Antibody variants against a bacterial GIY-YIG domain protein

The target was a bacterial GIY-YIG domain-containing protein, or possibly one domain of it. Its site comprised a helical stretch with aromatic and charged side chains, nearby strands and loops, and the acidic last helix with its short tail.

Target sequence: MERRSHVYMLASRRNGTLYTGSTIDLARRIYEHRTGAMPGFTRDYGVTMLVWYEEYPRINDARIREYAIKRWRRAWKLALIEAFNPARRDLYEELGF

Starting antibody Fv: VH: QVQLVQSGAEVKKPGASVKVSCKASGYTFTYHYIHWVRQAPGQGLEWMGYILPRNGETKYHQNFKDRVTMTRDTSISTAYMELSRLRSDDTAVYYCARPGDSYGGQGGLAYWGQGTTVTVSS VL: DIVMSQSPSSLSASVGDRVTITCKSSQSIYSSITKKNLLAWYQQKPGKSPKLLIYWASNRESGVPDRFSGSGSGTDFTLTISSLQPEDFATYYCQQRYRGKTFGQGTKLEIK

Structure prediction before any mutation:
């Protein structure tokens, strides 16, 4: 278990737009989303607040979970976030930037 | 070479405001947070907050959030910290600082401005 | 909200001595995301800006002499200077970078 992978959700604000992704380096990926070094949806729409994540030993397991969550209803995604992060804290500050 | 160059010393009266500038060079300004840290004479370092230049996102320490405003102008790669309703105990050296380059800045504050002395006296 | 307490507040030591400075946080600063203790150590000489020495509790910043080392986890951290040099006269600060980015109050190291 030399490398840890994550599936994660970003929000634009409390009860805002959600984005689901997966990565082998969560801290670097979130930094890229927030600074705009990574072009795409989250940069274009300001969806950068880290609200939820789940750890996996392998990226392929995280990708399977990501694909499943992307098909979920918004209410199910919000329930997952509520159970994990009821205060809706921006968990980015816990990454040490 | 990364440089942060700050504006010059300021003398202010209680109740006034001060705006300190921090001009960045040697890197892509929008890719890194700028932190503000102050140090009163003979005292320790006190973290005030940060700004992300790309979108202006800020976070302020609770002790300052009612009086501090951090802004930036990306066209001239410059960050600003404004502190209002100054008191004599706001007399300090004010620093801007940037995280180091290791793995997206996950370490500590590796690059510092030279500091700006702000003196608040009647 | 996380309070960082350093000890001692000051100390005097001779060139060649081994010096240990401690830093204690009011709560854990371990990130389950990065698997790192989010603690940095800085050196500051009079009239100068701080200089980053150590990040992630134990990683030396580039260009920092190997006589400087950091250790600890959770809430208890140490900075060690294995063989004190004349240029190490300074004040040393820890900083937690987990929530709120707070500094310890500093430790002044005087060299005789």
């Amino acid at each position: 278990m030399e490398r840890r992978s994550h599936v994660y959700m970003l929000a634009s604000r409390r009860n805002g737009t959600l984005y689901t992704g997966s990565t082998i380096d969560l801290a670097r990926r979130i930094y890229e989303h927030r600074t705009g070094a990574m072009p795409g949806f989250t940069r274009d729409y300001g969806v950068t607040m880290l609200v939820w994540y789940e750890e996996y030993p392998r990226i392929n397991d995280a990708r399977i979970r990501e694909y499943a969550i992307k098909r979920w209803r918004r209410a199910w995604k919000l329930a997952l976030i509520e159970a994990f992060n009821p205060a809706r804290r921006d968990l980015y500050e816990e990454l040490g930037f | 070479q990364v440089q942060l160059v700050q504006s010059g010393a300021e003398v202010k009266k209680p109740g006034a405001s001060v705006k300190v500038s921090c001009k960045a060079s040697g890197y892509t300004f929008t890719y890194h947070y700028i932190h503000w840290v102050r140090q009163a004479p003979g005292q320790g370092l006190e973290w005030m907050g940060y700004i992300l230049p790309r979108n202006g996102e800020t976070k302020y320490h609770q002790n300052f959030k009612d009086r501090v405003t951090m802004t930036r102008d990306t066209s001239i790669s410059t960050a600003y910290m404004e502190l209002s309703r100054l008191r004599s105990d706001d007399t300090a050296v004010y620093y801007c600082a940037r995280p180091g380059d290791s793995y997206g800045g996950q370490g500590g504050l590796a690059y510092w401005g030279q500091g700006t002395t702000v003196t608040v006296s009647s | 909200d996380i309070v960082m307490s350093q000890s001692p507040s000051s100390l005097s030591a001779s060139v060649g001595d081994r010096v240990t400075i401690t830093c204690k946080s009011s709560q854990s600063i371990y990130s389950s995301i990065t698997k790192k203790n989010l603690l940095a150590w800085y050196q500051q000489k009079p009239g100068k800006s701080p200089k980053l020495l150590i990040y992630w509790a134990s990683n030396r910043e580039s260009g920092v002499p190997d006589r400087f080392s950091g250790s600890g986890s959770g809430t208890d951290f140490t900075l060690t200077i294995s063989s004190l040099q004349p240029e190490d006269f300074a004040t040393y600060y820890c900083q937690q970078r987990y929530r709120g980015k707070t500094f310890g109050q500093g430790t002044k190291l005087e060299i005789k």

Every structure and every effect on binding described here was computed, not measured. Numbering runs sequentially along each chain rather than by an antibody scheme. Each round made one or more swaps in the template, meaning the best design up to that point, and was compared with it.

Round 1 made heavy-chain Tyr33Phe, and predicted affinity was about the same. The tyrosine had lain against target Tyr31 and Tyr92 and hydrogen-bonded to target Arg34. Phenylalanine, lacking the hydroxyl, lost that bond but kept both aromatic neighbours and added target Phe97. The ring therefore seemed to matter more than its hydroxyl. The template kept tyrosine.

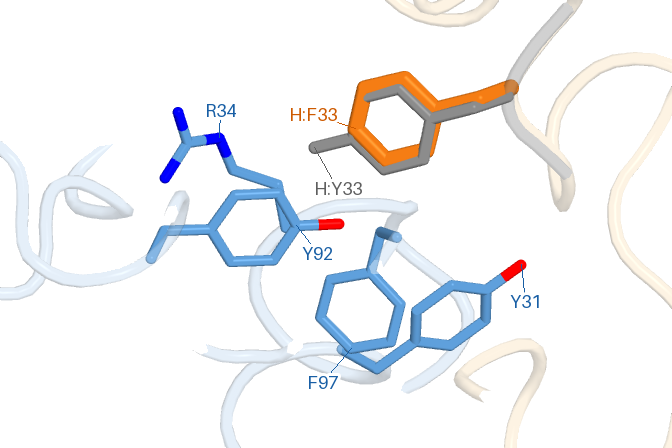
Heavy-chain Tyr33Phe, with the old side chain in gray, the new one in orange, and target Tyr31, Arg34, Tyr92 and Phe97 in blue. Throughout, dashed lines are the polar contacts of just the one model drawn; the text goes by what most predictions agree on, which may be fewer bonds.

Heavy-chain Lys59His, in round 2, left predicted affinity essentially unchanged. This CDR-H2 position exchanged a salt bridge with target Glu93 for a hydrogen bond to target Tyr92. One polar contact may have compensated for the other, and the lysine stayed.

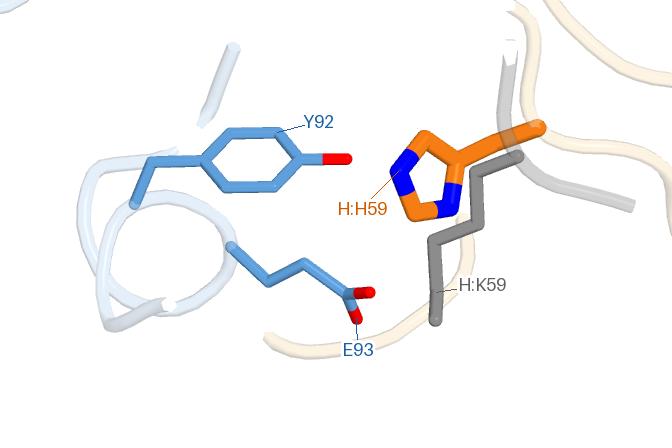
Heavy-chain Lys59His beside target Tyr92 and Glu93.

With light-chain Ser31Asn in round 3, predicted affinity was higher, and this variant became the template. Both side chains hydrogen-bonded from CDR-L1 to the backbone of target Glu94, so that contact did not explain the gain. The model also shifted elsewhere: heavy-chain Tyr33 gained a backbone hydrogen bond to target Tyr31 and lost its packing with target Tyr92, while heavy-chain Arg54 traded a bond to the backbone of target Thr35 for one to that of target Arg43.

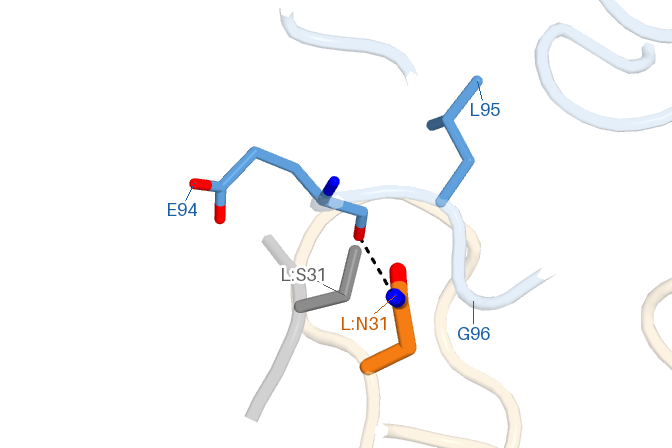
Light-chain Ser31Asn with target Glu94, Leu95 and Gly96.

Round 4 combined heavy-chain Tyr31Met with light-chain Ile33Tyr and Lys101Met. Predicted affinity was far lower, and the set was dropped. In the template, heavy-chain Tyr31 had met target Thr35, Gly36 and Ala37, light-chain Ile33 had nestled against target Tyr53, Glu94 and Leu95, and light-chain Lys101 had bonded to the backbone of target Gly96 and Phe97. The variant could not be placed reliably on the target. Tyrosine may have crowded the isoleucine's niche, and methionine could not have supplied lysine's hydrogen bonds, but no swap could be singled out.

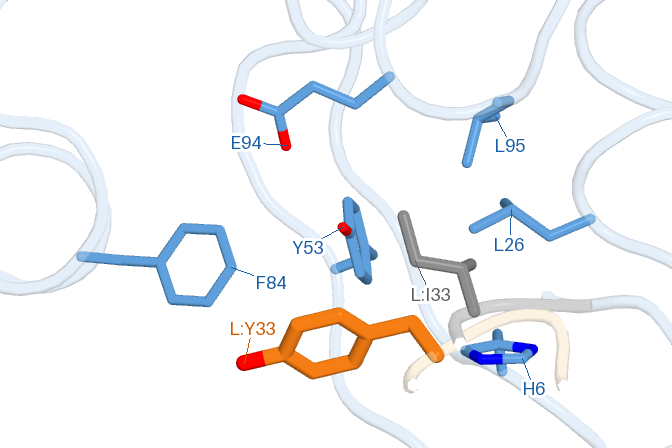
Light-chain Ile33Tyr among target His6, Leu26, Tyr53, Phe84, Glu94 and Leu95.

Round 5 combined heavy-chain Tyr31Asn and Pro99Ser with light-chain Arg97Gly. Predicted affinity was higher, and all three were carried forward. The asparagine preserved the backbone hydrogen bond to target Thr35 and the contact with target Ala37. In CDR-H3, where proline had only grazed target Tyr31, serine hydrogen-bonded to it. In CDR-L3, an arginine that had skimmed the target's tail gave way to a glycine bonded main chain to main chain with target Phe97. Small residues plausibly let these loops settle closer, although the credit belonged to the set.

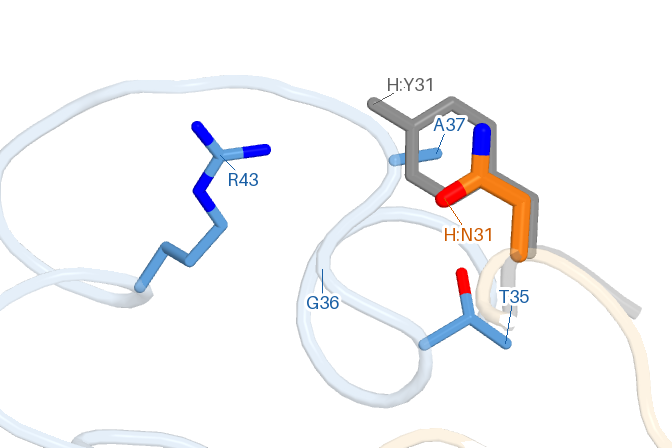
Heavy-chain Tyr31Asn near target Thr35, Gly36, Ala37 and Arg43.

In round 6, heavy-chain Asn31Tyr made little difference to predicted affinity, so asparagine remained. The restored tyrosine kept the contacts with target Thr35 and Ala37 and added packing against target Gly36. A hydrogen bond made through the backbone can survive a change of side chain, which may explain the tolerance. The previous gain thus probably came from one or both of the other swaps.

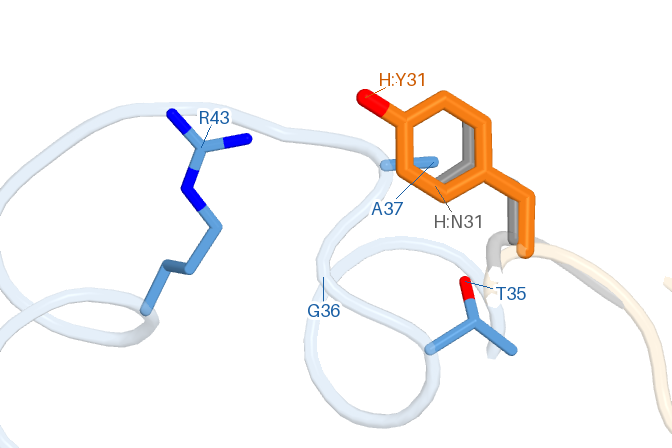
Heavy-chain Asn31Tyr near target Thr35, Gly36, Ala37 and Arg43.

Round 7 brought heavy-chain Gly104Gln, and predicted affinity held level. The CDR-H3 glycine had only brushed target Ala27, Arg28 and Tyr31, whereas glutamine lay against the latter two. The cost of ordering a flexible side chain may have offset the added contact, and the swap was not kept.

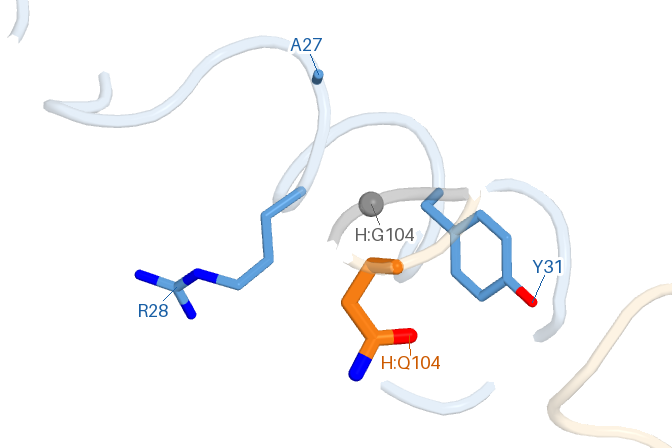
Heavy-chain Gly104Gln with target Ala27, Arg28 and Tyr31.

Light-chain Lys35Arg followed in round 8, with no appreciable change in predicted affinity. Either residue formed a salt bridge with Glu55 on a target strand. Arginine also leaned on target Arg4, which brought two positive charges together and perhaps cancelled any benefit. The template retained lysine.

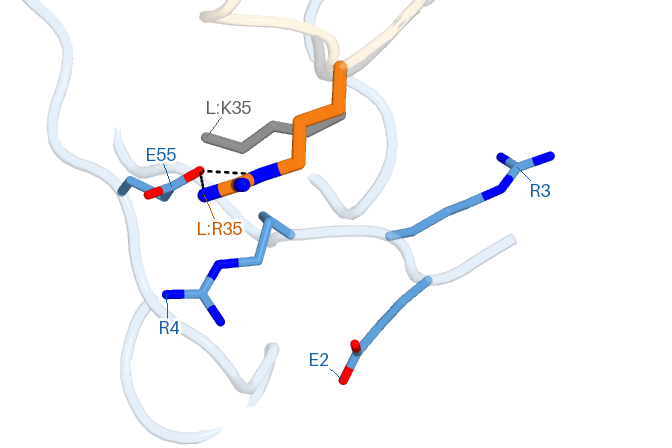
Light-chain Lys35Arg beside target Glu2, Arg3, Arg4 and Glu55.

Round 9 joined heavy-chain Leu52Asn and Gly104Pro to light-chain Thr34Tyr, giving a much lower predicted affinity, and the template stood. The leucine had rested on target Thr35, the glycine had lightly touched the target helix around Arg28, and the threonine had just reached target Ala27 and Leu95. With no trustworthy model of the new complex, the contacts could not say which swap was responsible.

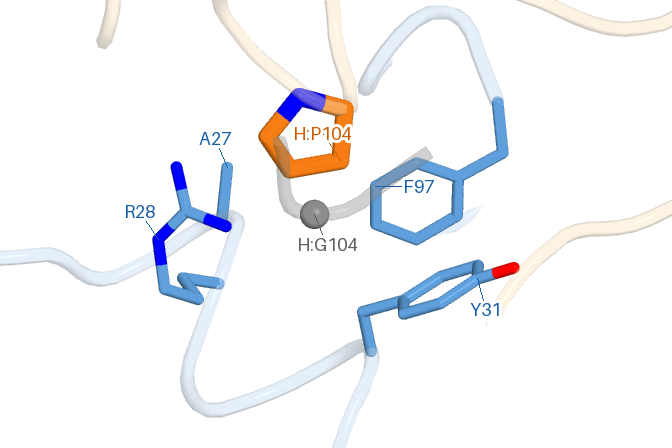
Heavy-chain Gly104Pro with target Ala27, Arg28, Tyr31 and Phe97.

Heavy-chain Asn31Ser and Tyr50Asn came with light-chain Tyr98Phe in round 10. Predicted affinity was lower, and none was kept. Serine held the backbone bond to target Thr35 but lost the packing on target Ala37. Heavy-chain Tyr50 had pressed against target Phe97, which the shorter asparagine scarcely reached, while light-chain position 98 remained marginal with either ring. Heavy-chain Tyr33 also slipped off target Thr35 and Tyr92. Lost aromatic packing was a reasonable explanation, though it was not isolated.

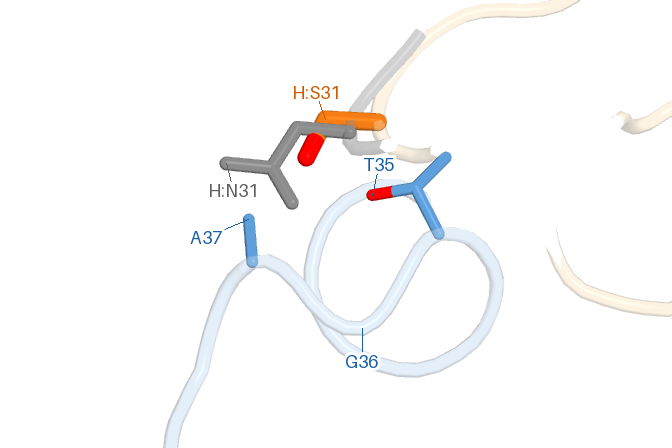
Heavy-chain Asn31Ser beside target Thr35, Gly36 and Ala37.

Round 11 tried light-chain Thr34Tyr alone, and predicted affinity came out lower, so threonine stayed. Where threonine had made glancing contact with target Ala27 and Leu95, tyrosine packed against the alanine, but neighbouring light-chain Ile33 lost its contact with target Glu94. The bulky ring may have disturbed the seating of CDR-L1, and could have contributed to the loss in round 9.

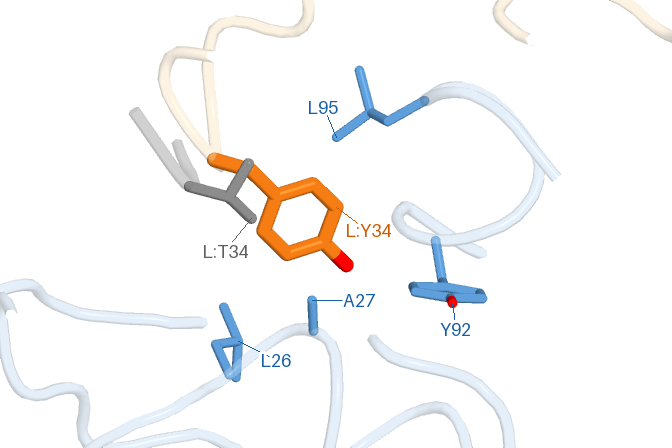
Light-chain Thr34Tyr among target Leu26, Ala27, Tyr92 and Leu95.

After heavy-chain Thr30Ile in round 12, predicted affinity was lower, and the swap was discarded. Both residues hardly met target Thr35, so local contacts offered no explanation. Farther off, heavy-chain Tyr33 lost its packing with target Tyr92, and light-chain Lys101 its bond to the backbone of target Phe97, suggesting an indirect effect of this nonpolar side chain in CDR-H1.

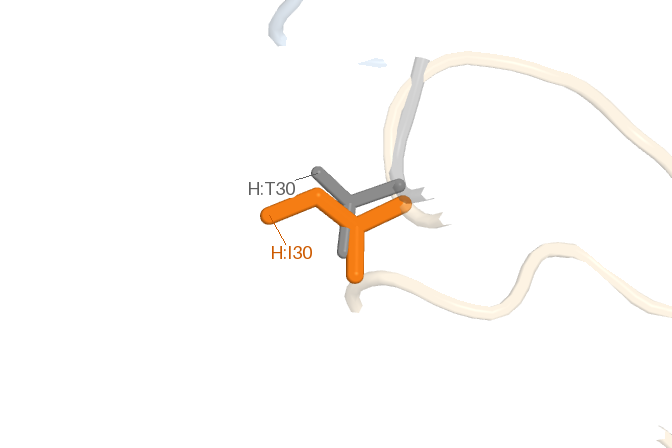
Heavy-chain Thr30Ile, with no target residue near enough to be drawn.

Round 13 put together heavy-chain Asn31Ser and Ser99Arg and light-chain Tyr98Asn. Predicted affinity was comparable, and the template did not change. The new serine lost the backbone bond to target Thr35, and the light-chain asparagine made no lasting contact. Arginine gave up the hydrogen bond to target Tyr31 but stretched along that ring and target Phe97, bonding to the latter's backbone, so gains and losses may have balanced. Because heavy-chain Asn31Ser was tolerated here, suspicion for round 10 leaned toward heavy-chain Tyr50Asn.

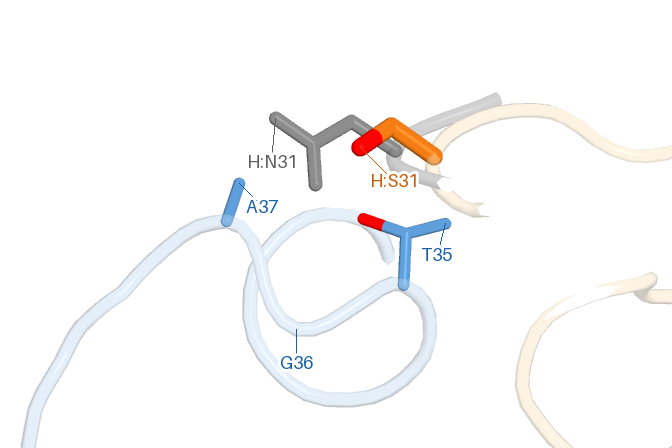
Heavy-chain Asn31Ser with target Thr35, Gly36 and Ala37.

Heavy-chain Leu52Asn alone, in round 14, left predicted affinity about where it was and was not adopted. Packing against target Thr35 was replaced by a hydrogen bond to the backbone of target Arg34, while heavy-chain His32 and Tyr33 lost their bonds to target Tyr31 and Arg34, respectively. This looked like an even trade, and by itself did not account for round 9.

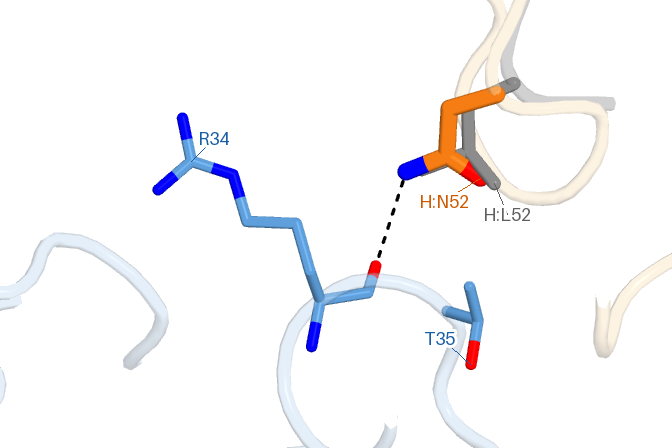
Heavy-chain Leu52Asn beside target Arg34 and Thr35.

Round 15 made light-chain Arg99Lys, and predicted affinity hardly moved. Arginine had only skirted target Glu93 and Glu94, and lysine found no steady partner. A swap that preserved the charge at the rim apparently mattered little, and arginine stayed.

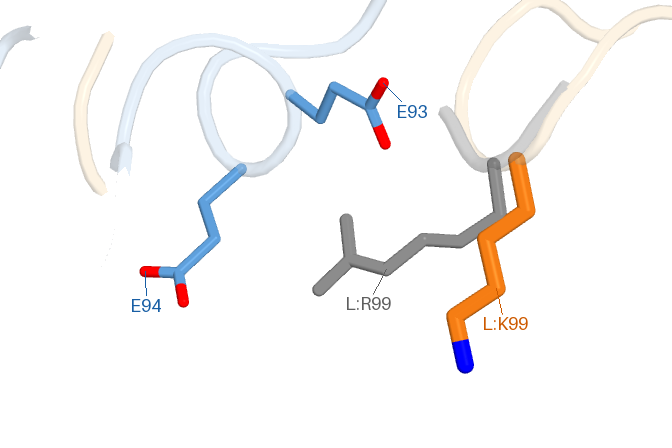
Light-chain Arg99Lys near target Glu93 and Glu94.

In round 16, heavy-chain Ser102Ile and Gly104Tyr with light-chain Gly100Ala gave lower predicted affinity and were set aside. Tyrosine lay against target Arg28 and Tyr31 and hydrogen-bonded to the arginine. Isoleucine and alanine, however, lost the faint contacts their predecessors had made with target Arg28 and Phe97, respectively. The added bulk may have distorted either CDR3 loop, but the swaps could not be judged separately.

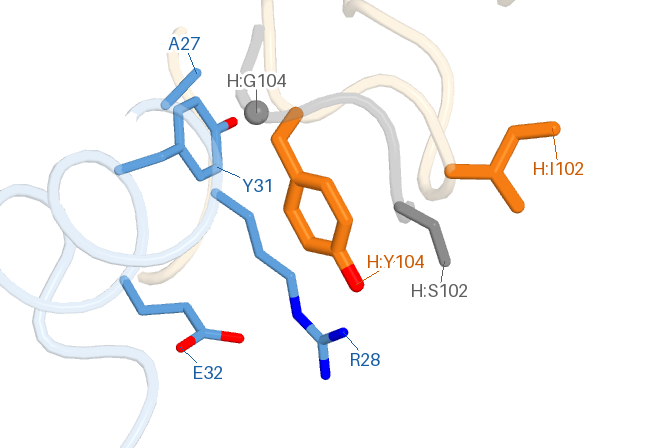
Heavy-chain Gly104Tyr and Ser102Ile with target Ala27, Arg28, Tyr31 and Glu32.

Round 17 tried heavy-chain Gly104Pro alone. Predicted affinity was higher, and the swap entered the template. Proline sat against target Tyr31, which glycine had only brushed. Heavy-chain Ser102 gained a backbone hydrogen bond to target Arg28, and heavy-chain Tyr103 gained packing and a hydrogen bond with target Asp25, although heavy-chain Gln106 left target Ala27. Glutamine and tyrosine had also reached target Tyr31, so proline's advantage more likely came from restraining the loop in a suitable shape. Its presence in round 9 showed how a combination could mask a favorable swap.

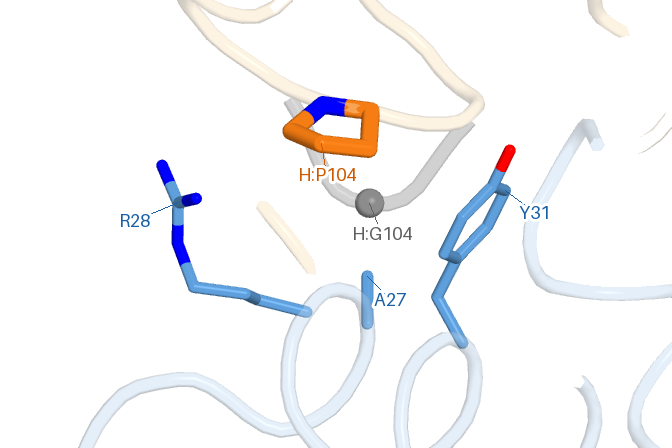
Heavy-chain Gly104Pro beside target Ala27, Arg28 and Tyr31.

The best design overall carried heavy-chain Tyr31Asn, Pro99Ser and Gly104Pro with light-chain Ser31Asn and Arg97Gly. Its predicted affinity was far higher than that of the start, and its interface was modelled with moderate confidence.

Final antibody Fv: VH: QVQLVQSGAEVKKPGASVKVSCKASGYTFTNHYIHWVRQAPGQGLEWMGYILPRNGETKYHQNFKDRVTMTRDTSISTAYMELSRLRSDDTAVYYCARSGDSYPGQGGLAYWGQGTTVTVSS VL: DIVMSQSPSSLSASVGDRVTITCKSSQSIYNSITKKNLLAWYQQKPGKSPKLLIYWASNRESGVPDRFSGSGSGTDFTLTISSLQPEDFATYYCQQGYRGKTFGQGTKLEIK

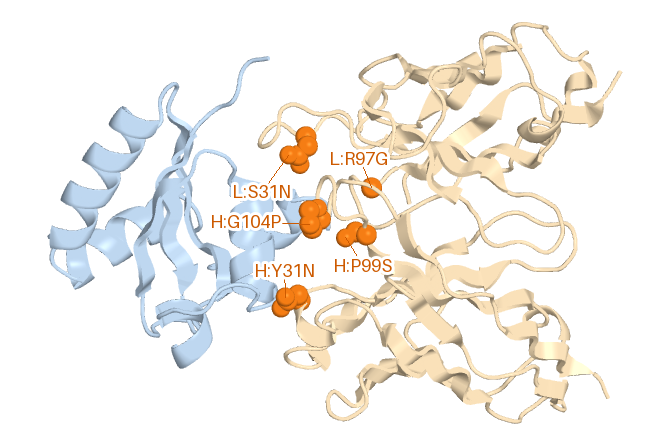
The whole final complex, with the target in pale blue, the binder in pale orange and the side chains that differ from the start as orange spheres.

Along the target helix bearing Tyr31, Arg34 and Thr35, the predictions favored an aromatic ring at heavy-chain 33 and proline at heavy-chain 104. In the best model, heavy-chain His32 and Ser99 hydrogen-bonded to target Tyr31, heavy-chain Glu57 paired with target Arg34, and heavy-chain Tyr103 covered target Asp25, Ala27 and Arg28. Around the target's last helix, tail and adjoining strand, the predictions favored asparagine at light-chain 31 and were consistent with a positive charge at light-chain 35. On the weaker evidence of combined swaps, they also favored a compact hydrophobic residue at light-chain 33, glycine at light-chain 97, a hydrogen-bond donor at light-chain 101 and an aromatic at heavy-chain 50.

Heavy-chain 31, 52 and 59 and light-chain 99 tolerated the single swaps tried. The predictions disfavored tyrosine at light-chain 34, isoleucine at heavy-chain 30, and enlarging several small CDR3 residues at once. Extra contact alone was seldom enough, and the preferred designs appeared to be those whose loops fitted closely around target Tyr31 while keeping hydrogen bonds to the exposed backbone from target Glu94 to Phe97.